# Mutating an antibody Fv against Carrier domain-containing protein

Target, Carrier domain-containing protein: MSTIRELLTELTGTSEYAEKLSDDTDLAASGIDSGDLVRLILLVERHTGVEITAQDMEKLSTIADYERFLADRAGSAPQPGSA

Starting heavy (HC) and light (LC) chains, each numbered sequentially: VH: QVQLVQSGAEVKKPGASVKVSCKASGYTFTHFWLHWVRQAPGQGLEWMGNIGINSGRTNYAEKFKNRVTMTRDTSISTAYMELSRLRSDDTAVYYCARLEPLSEAAYWGQGTLVTVSS VL: DIVMTQSPLSLPVTPGEPASISCRSSQNLVLSSGINLLEWYLQKPGQSPQLLIYKASNRASGVPDRFSGSGSGTDFTLKISRVEAEDVGVYYCFQSLELPDTFGQGTKVEIK

Here is the predicted structure of the unmutated complex.
């Protein structure tokens, strides 16, 4: 189970919701309201140590978006494009 | 490689303030939270608080919230912890750390000894 | 605040023998997913803390196989299968489930 699916499980109290979602499903359209999305952001920050800005949130719609975002931050040393 | 390099040791009198710096390198400073932890001589580790580097949002342990201020200067990739109204029991080594609870990534500064004596 | 209680606080060991350190939390550290937000750190004399174990049982890179973490919920154990001289120092358990983050008191492991 990916980090985001684990945190969705924590947010909802059940793995069934997180396991049913495809990586590309828009979370806002899947039954998660804006309050739940904010709580997800806080859980991600809390447990990964990564800070998520308002601009980042605009680009975080799907599980795949979150996974790419966290993977990008894990390789965030000034290496991407060597620039 | 991620590095956190802290300012040098300080000697202070009771009632004064101290500001410890932590310069980050080897990663994008604004992407992560940074923590402050202290250790009195012969004692255990004590979490003081953290700061979201981009936003400046802070969480402080209750014990310190009225005396601690955590800030940063993103232009020089440096975080700061200031402790005011110092007492002799504030004598400790102060650490900054970047921590990721769900992964193996944990990076600690070398520590800054602050001695508070009359 | 989540209180982390370590036992023993002092652990003299003979090289080559096993060591075991207990950590108990005042609240359940397990997420609904089954993940335990519990870490173990070693602070060798004169050094900054270094991560040994994360998520209760995962060894960090470079940590020898003689270190293992186990437990779930409120009871956690760090084991060293054969203590070596380089293992001396103070071991801390650490929770990051709820603010404020908290450490156990530390267990000093030393050669007797």
């Amino acid at each position: 189970m990916s980090t985001i699916r684990e945190l969705l499980t924590e947010l909802t109290g059940t793995s069934e919701y997180a396991e049913k979602l495809s990586d590309d499903t828009d979370l806002a359209a899947s039954g998660i309201d804006s309050g739940d999305l904010v709580r997800l952001i806080l859980l991600v920050e809390r447990h990964t140590g990564v800070e998520i800005t308002a601009q980042d949130m605009e680009k975080l719609s799907t599980i795949a978006d979150y996974e790419r975002f966290l993977a990008d931050r894990a390789g965030s040393a000034p290496q991407p494009g060597s620039a | 490689q991620v590095q956190l390099v802290q300012s040098g040791a300080e000697v202070k009198k009771p009632g004064a303030s101290v500001k410890v710096s932590c310069k980050a390198s080897g990663y994008t400073f604004t992407h992560f939270w940074l923590h402050w932890v202290r250790q009195a001589p012969g004692q255990g580790l004590e979490w003081m608080g953290n700061i979201g580097i981009n936003s400046g949002r802070t969480n402080y342990a209750e014990k310190f919230k009225n005396r601690v201020t955590m800030t940063r200067d993103t232009s020089i990739s440096t975080a700061y912890m200031e402790l005011s109204r110092l007492r002799s029991d504030d004598t400790a080594v102060y650490y900054c750390a970047r921590l990721e609870p769900l992964s193996e990534a944990a990076y600690w500064g070398q520590g800054t000894l602050v001695t508070v004596s009359s | 605040d989540i209180v982390m209680t370590q036992s023993p606080l002092s652990l003299p060991v003979t090289p080559g023998e096993p060591a075991s350190i207990s950590c108990r939390s005042s609240q359940n550290l397990v997420l609904s997913s089954g993940i335990n937000l519990l870490e173990w750190y070693l602070q060798k004399p004169g050094q900054s803390p270094q991560l040994l174990i994360y998520k209760a049982s995962n060894r960090a890179s470079g940590v020898p196989d003689r270190f293992s973490g186990s437990g779930s919920g409120t009871d956690f154990t760090l084991k060293i299968s054969r203590v070596e001289a380089e293992d001396v120092g103070v071991y801390y358990c650490f929770q990051s489930l709820e603010l404020p983050d908290t450490f156990g008191q530390g267990t000093k492991v030393e050669i007797k």

All structures and changes in binding described here are computational predictions, unconfirmed by measurement.

## 1. HC P101D

HC P101, in CDR-H3, rests against H47 (residues without a chain label are the target's). What does aspartate do here?

Result: Predicted affinity falls, so the starting design remains the current lead. The pose shifts and the aspartate only grazes H47 and T48, while HC L102 and LC L37 lose their hold on H47, a likely cause.

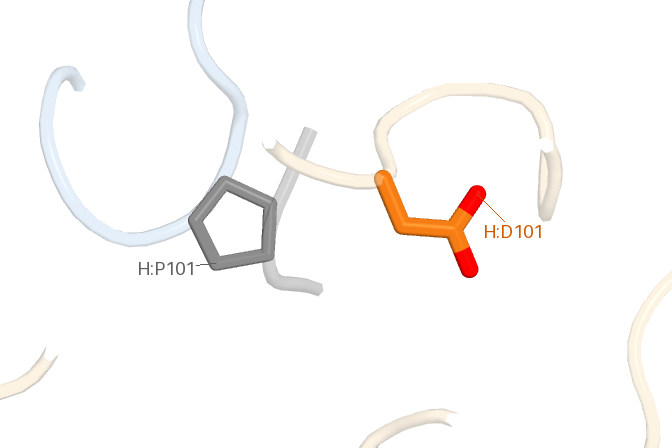
HC P101D, with the old binder overlaid on the new pose, old side chain gray and new orange; target residues, blue in other close-ups, are too distant to draw. In every panel, a dashed line is a polar contact in that particular model; a bond that most other predictions lack is treated as absent in the text.

## 2. HC F32L/G52T/S55R, LC S96R

HC F32 contacts V50 and R73, HC G52 skims E51, HC S55 hydrogen-bonds to E51, and the LC S96 backbone bonds to R46. How does replacing all four fare?

Result: The mutant is predicted to be strongly deleterious and has no reliable pose. Larger side chains may crowd E51, though no single mutation can be blamed.

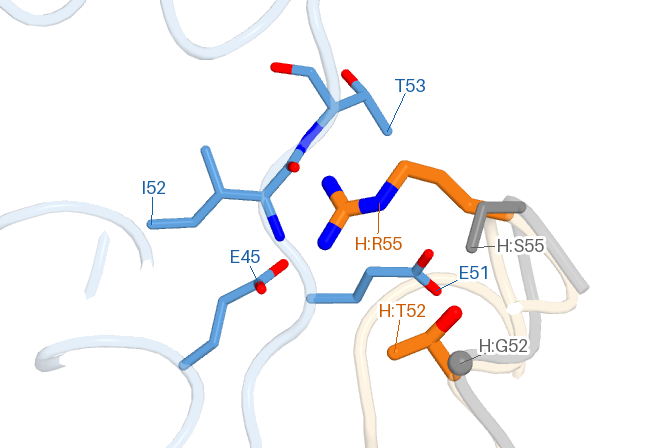
HC S55R/G52T overlaid on the earlier pose, with E45, E51, I52 and T53.

## 3. HC N54S/P101D, LC S32I

HC N54 touches T53 and bonds to E51 through its backbone, HC P101 meets H47, and LC S32 touches T9 and hydrogen-bonds to E10. What follows from changing them together?

Result: Predicted affinity rises, and this becomes the current lead. HC S54 keeps the backbone bond, and HC D101 hydrogen-bonds to H47. LC I32 lies against T9 and G13, retaining only its backbone bond to E10. Since HC P101D alone is unfavorable, the gain probably depends on one or both companions.

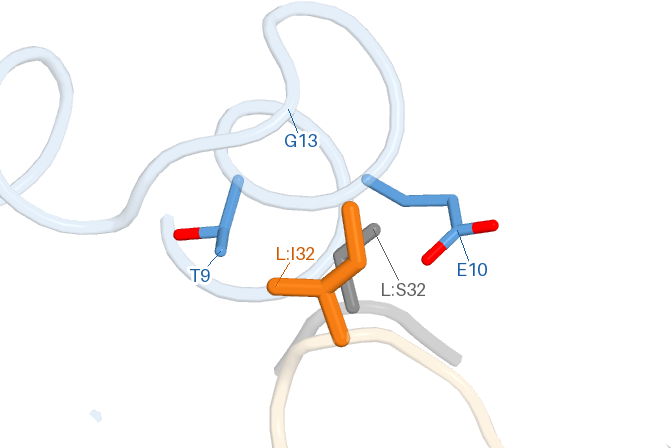
LC S32I with T9, E10 and G13.

## 4. LC L31F/L37I/L97Y

LC L31 leans on E10, LC L37 brushes H47, and LC L97 grazes R46 and H47. Do two aromatic rings and an isoleucine matter?

Result: The set is predicted to be neutral and is not kept. LC F31 reaches L7, E10 and H47, and LC I37 meets H47. HC D101 and HC L102 lose H47 contacts, perhaps cancelling the gain.

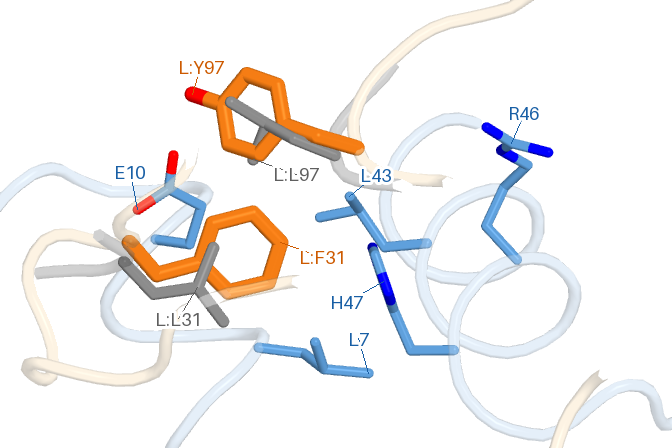
LC L31F/L97Y with L7, E10, R46 and H47.

## 5. HC G26R/S54T/L102I, LC L37T

HC G26 skims P78, the HC S54 backbone bonds to E51, HC L102 contacts H47, and LC L37 brushes it. Which way does predicted binding move?

Result: The modelled interaction gets weaker. HC I102 settles against T48, V50, L70 and A74, and HC T54 touches T53. Losing the HC R57 salt bridge to E51 and the HC D101 bond to H47 may outweigh this extra packing.

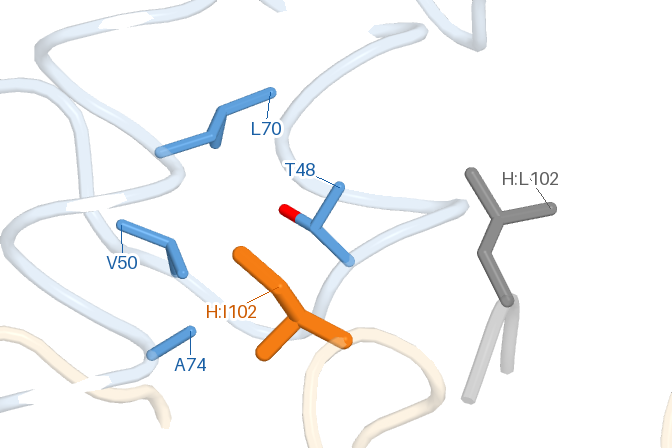
HC L102I with T48, V50, L70 and A74, the old binder overlaid on the new pose.

## 6. HC T30I

HC T30, in CDR-H1, hardly reaches E51. What does a hydrophobic replacement do?

Result: Predicted affinity is essentially unchanged, and the current lead stays. Isoleucine is equally peripheral, suggesting this position contributes little.

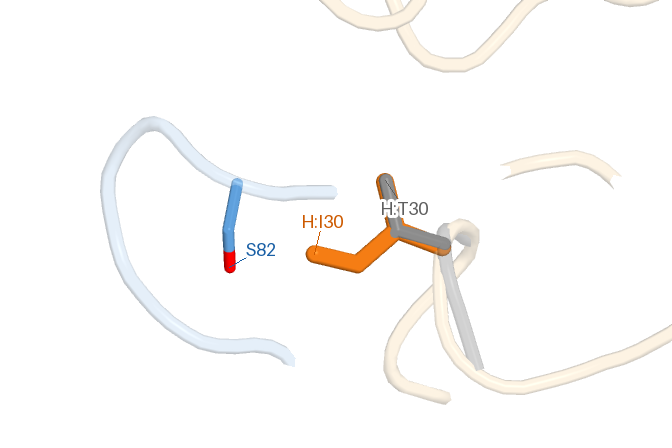
HC T30I with S82.

## 7. HC F32Y/W33L/D101P

HC F32 contacts V50 and R73, HC W33 lies against E45 and E51, and HC D101 hydrogen-bonds to H47. How does this combination compare?

Result: It is a much poorer predicted binder. HC Y32 bonds to the R73 backbone, but HC P101 cannot hydrogen-bond to H47 as aspartate does. HC L33 keeps a backbone bond with G49 yet loses E45, so the missing indole surface may contribute.

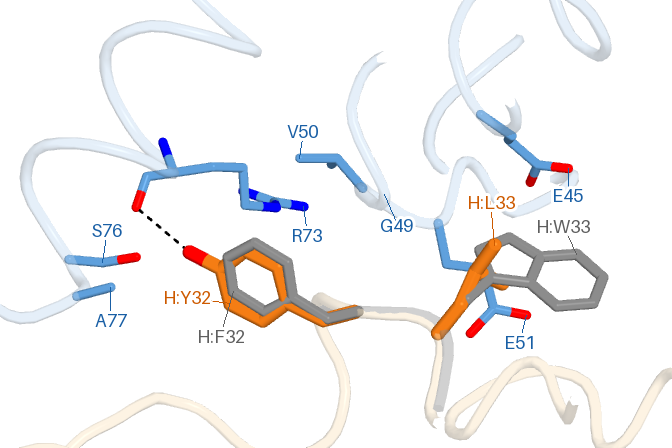
HC F32Y/W33L with E45, G49, V50, E51 and R73.

## 8. HC G26A/G52M, LC I32S

HC G26 and HC G52 lightly touch P78 and E51 respectively, while LC I32 contacts T9, E10 and G13. What happens when both glycines gain side chains and serine returns?

Result: Predicted affinity falls sharply, with no dependable pose. Methionine may not fit beside E51, but there are no contacts to confirm this.

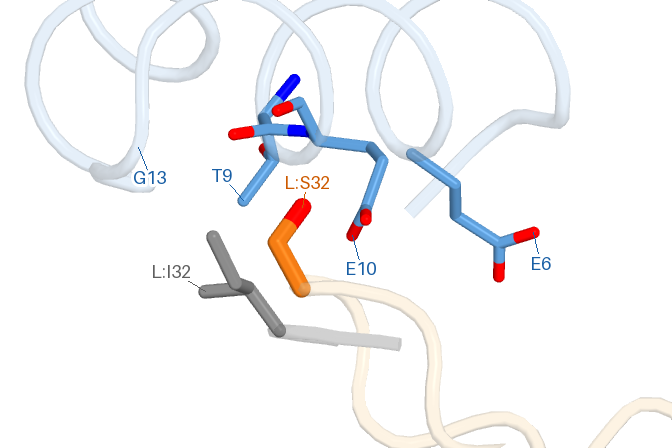
LC I32S overlaid on the earlier pose, with E6, T9, E10 and G13.

## 9. HC S55N

HC S55, in CDR-H2, hydrogen-bonds to E51 through both backbone and side chain. How does asparagine compare?

Result: This mutation is expected to reduce affinity greatly. Both bonds persist, but HC R57 loses its salt bridge to E51. The longer side chain probably disturbs that charge pair.

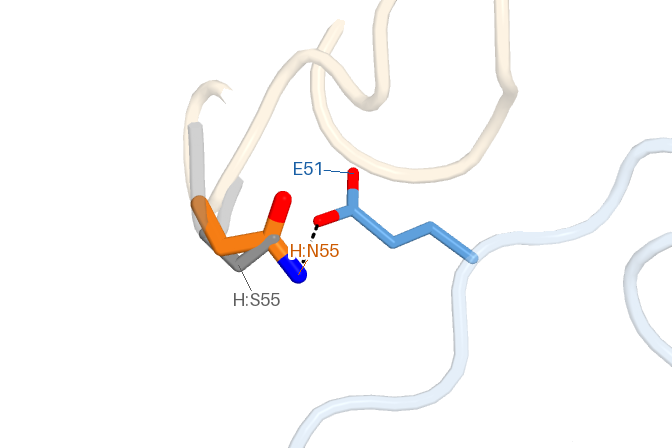
HC S55N with E51.

## 10. HC E100S

HC E100, in CDR-H3, sits against T48. What does a small, uncharged side chain do?

Result: The mutation is predicted to be beneficial and joins the current lead. Serine still touches T48 and hydrogen-bonds to the H47 backbone, while the LC L97 backbone gains a bond to R46. A short hydroxyl likely suits this helix end better than a carboxylate.

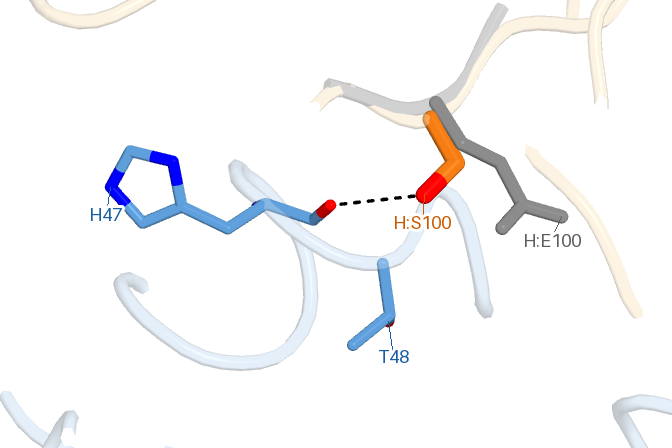
HC E100S with H47 and T48.

## 11. HC F32G

The ring of HC F32, in CDR-H1, lies against V50 and R73. What if it is removed?

Result: The modelled interaction gets far weaker, and no trustworthy pose emerges. Glycine presumably sacrifices hydrophobic packing and loosens the loop.

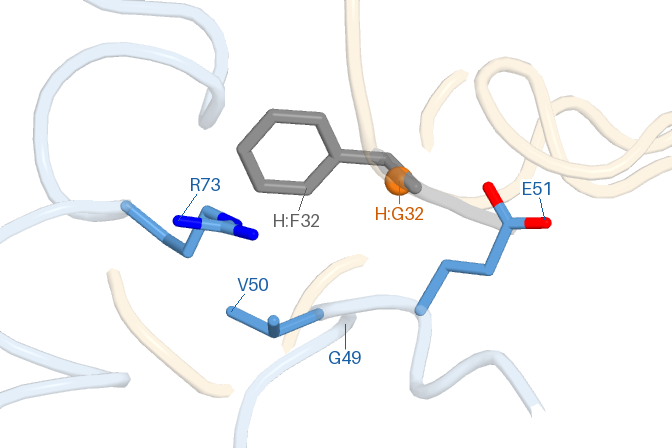
HC F32G with G49, V50, E51 and R73.

## 12. HC H31Q/F32M/L99H, LC S96D

HC H31 contacts E51 and R73, HC F32 meets V50 and R73, HC L99 skims T48 and G49, and the LC S96 backbone bonds to R46. How does this mutant fare?

Result: It is predicted to be strongly deleterious. HC Q31 and LC D96 preserve their contacts, and HC M32 meets G49 and V50. However, the pose shifts, separating HC R57 from E51 and HC S100 from H47 and T48, which may explain the drop.

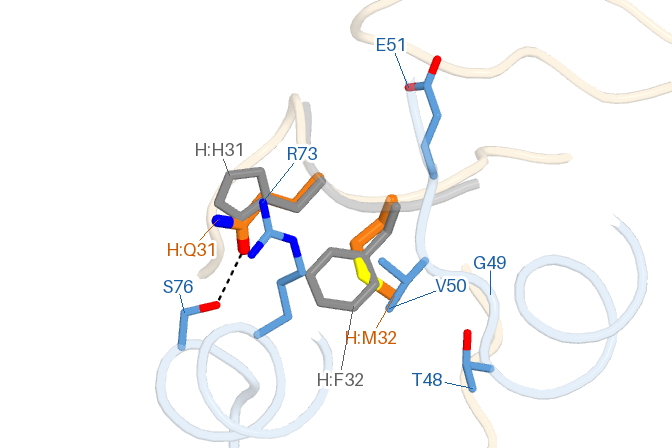
HC H31Q/F32M with G49, V50, E51 and R73.

## 13. HC H31Q/S54R, LC I32R

HC H31 and HC S54 bond to E51 through their backbones, and LC I32 covers T9, E10 and G13. What do a glutamine and two arginines do near these glutamates?

Result: Predicted affinity falls. HC R54 touches T53 and LC R32 bonds to the E10 backbone, but neither forms a salt bridge. LC L97 loses its bond to R46, though the contacts do not clearly explain the decline.

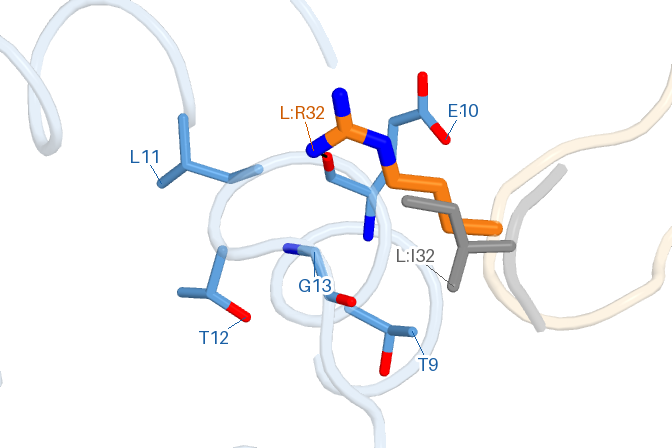
LC I32R with T9, E10 and G13.

## 14. HC I53S, LC L31F/L37I/L97Y

The backbones of HC I53 and LC L97 bond to E51 and R46 respectively, LC L31 touches E10, and LC L37 touches H47. How do the mutations of mutant 4 fare in this setting?

Result: The combination is expected to enhance affinity and becomes the current lead. LC F31 spans L7, E10 and H47, and LC Y97 adds a hydrogen bond to E10. HC S53 keeps its backbone bond, while HC W33 gains a bond to E45 and HC R57 one to the I52 backbone. The difference from mutant 4 could reflect HC I53S, the inherited HC E100S, or both.

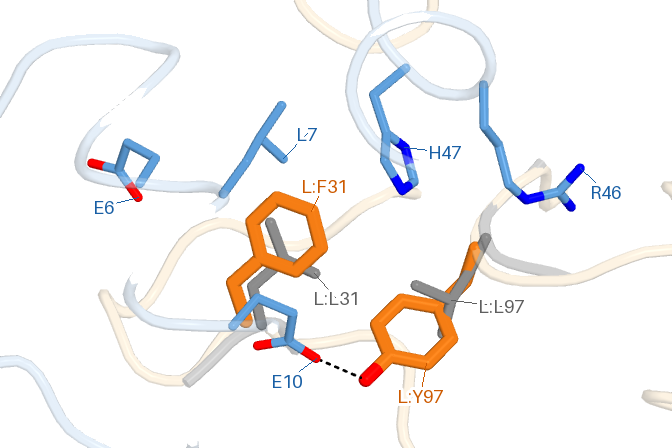
LC L31F/L97Y with L7, E10, R46 and H47.

## 15. HC Y27F/F32W, LC L99R

HC Y27 grazes P78, HC F32 rests on V50, and LC L99 lies along R46. What is the net effect of replacing them?

Result: Predicted affinity holds steady, and the mutant is set aside. HC F27 makes no lasting contact, while HC W32 covers G49, V50 and R73. LC R99 puts positive charge beside R46, possibly offsetting that broader packing.

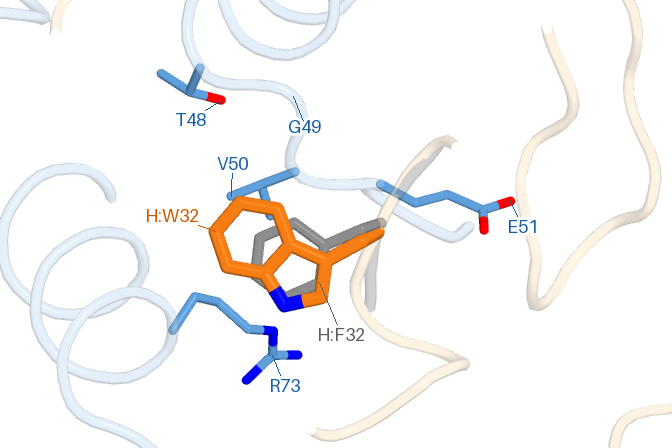
HC F32W with G49, V50 and R73.

## 16. HC Y27L/S54D/R57K, LC E98T

HC Y27 skims P78, and HC R57 forms salt bridges with E45 and E51. The HC S54 and LC E98 backbones bond to E51 and R46 respectively. How does the interface respond?

Result: The modelled interaction gets much weaker. The pose shifts, HC K57 finds no stable partner, and HC D54 sits near the acidic E51 and D56. Lost salt bridges and charge repulsion probably both contribute.

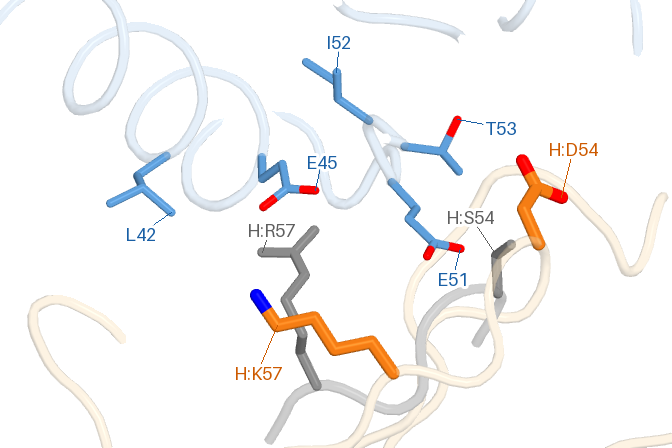
HC S54D/R57K with E45, E51, I52 and T53.

## 17. HC H31R/W33Q/G52N, LC I37Q

HC H31 and HC W33 pair with the backbones of E51 and G49 respectively, HC G52 brushes E51, and LC I37 contacts H47. What do these polar replacements bring?

Result: This is a far poorer predicted binder. It docks differently, with HC Q33 and HC N52 hydrogen-bonding to D33 and D36, suggesting that the original site no longer fits.

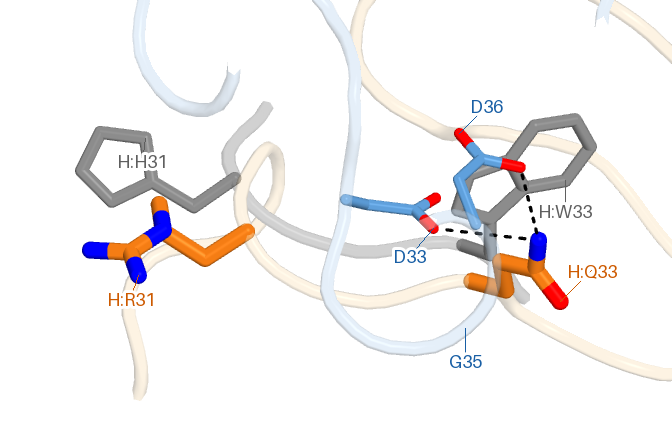
HC W33Q/H31R with D33, G35 and D36, the old binder overlaid on the new pose.

## 18. HC S53P

HC S53 bonds to E51 through its backbone. What does proline, which lacks an amide hydrogen, do?

Result: The mutation is predicted to be neutral and is not adopted. That bond disappears, as does HC S100 packing against T48. Neighboring CDR-H2 bonds may suffice to hold E51.

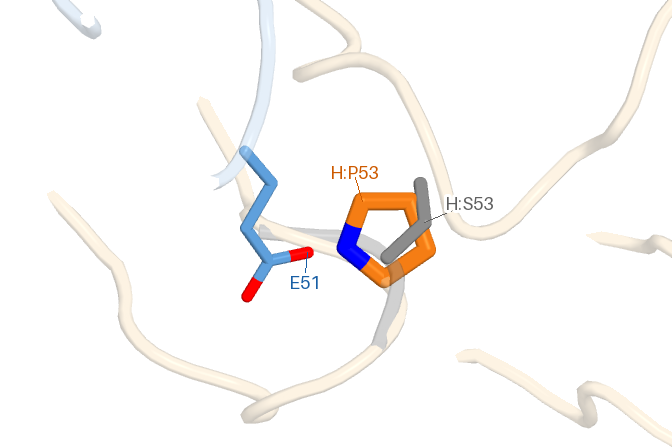
HC S53P with E51.

## What the predictions favor

The best design is mutant 14, a far better predicted binder than the start, with a confidently modelled interface. It carries HC I53S/N54S/E100S/P101D and LC L31F/S32I/L37I/L97Y.

Final sequence: VH: QVQLVQSGAEVKKPGASVKVSCKASGYTFTHFWLHWVRQAPGQGLEWMGNIGSSSGRTNYAEKFKNRVTMTRDTSISTAYMELSRLRSDDTAVYYCARLSDLSEAAYWGQGTLVTVSS VL: DIVMTQSPLSLPVTPGEPASISCRSSQNLVFISGINILEWYLQKPGQSPQLLIYKASNRASGVPDRFSGSGSGTDFTLKISRVEAEDVGVYYCFQSYELPDTFGQGTKVEIK

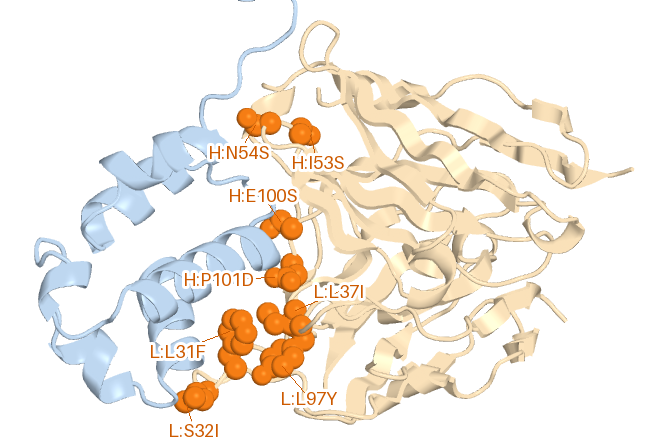
The final complex, with the target pale blue, the binder pale orange and mutated side chains as orange spheres.

The predictions favor a compact CDR-H2 around E51: glycine at HC 52, serines at HC 54 and 55, and arginine at HC 57 bridging to E45 and E51. They favor an aromatic ring at HC 32 over V50, tryptophan at HC 33 against E45, and a small hydroxyl at HC 100 for the H47 backbone. Hydrophobic LC F31 and LC I32 and hydrogen-bonding LC Y97 suit the region around E10, though their support comes only from combinations. LC D101 supplies the counter-charge for R46.

The clearest things to avoid are stripping the side chain from HC 32 and lengthening HC 55. Combined mutations also argue against enlarging HC 52, replacing HC W33 or HC R57, and placing an acid beside E51.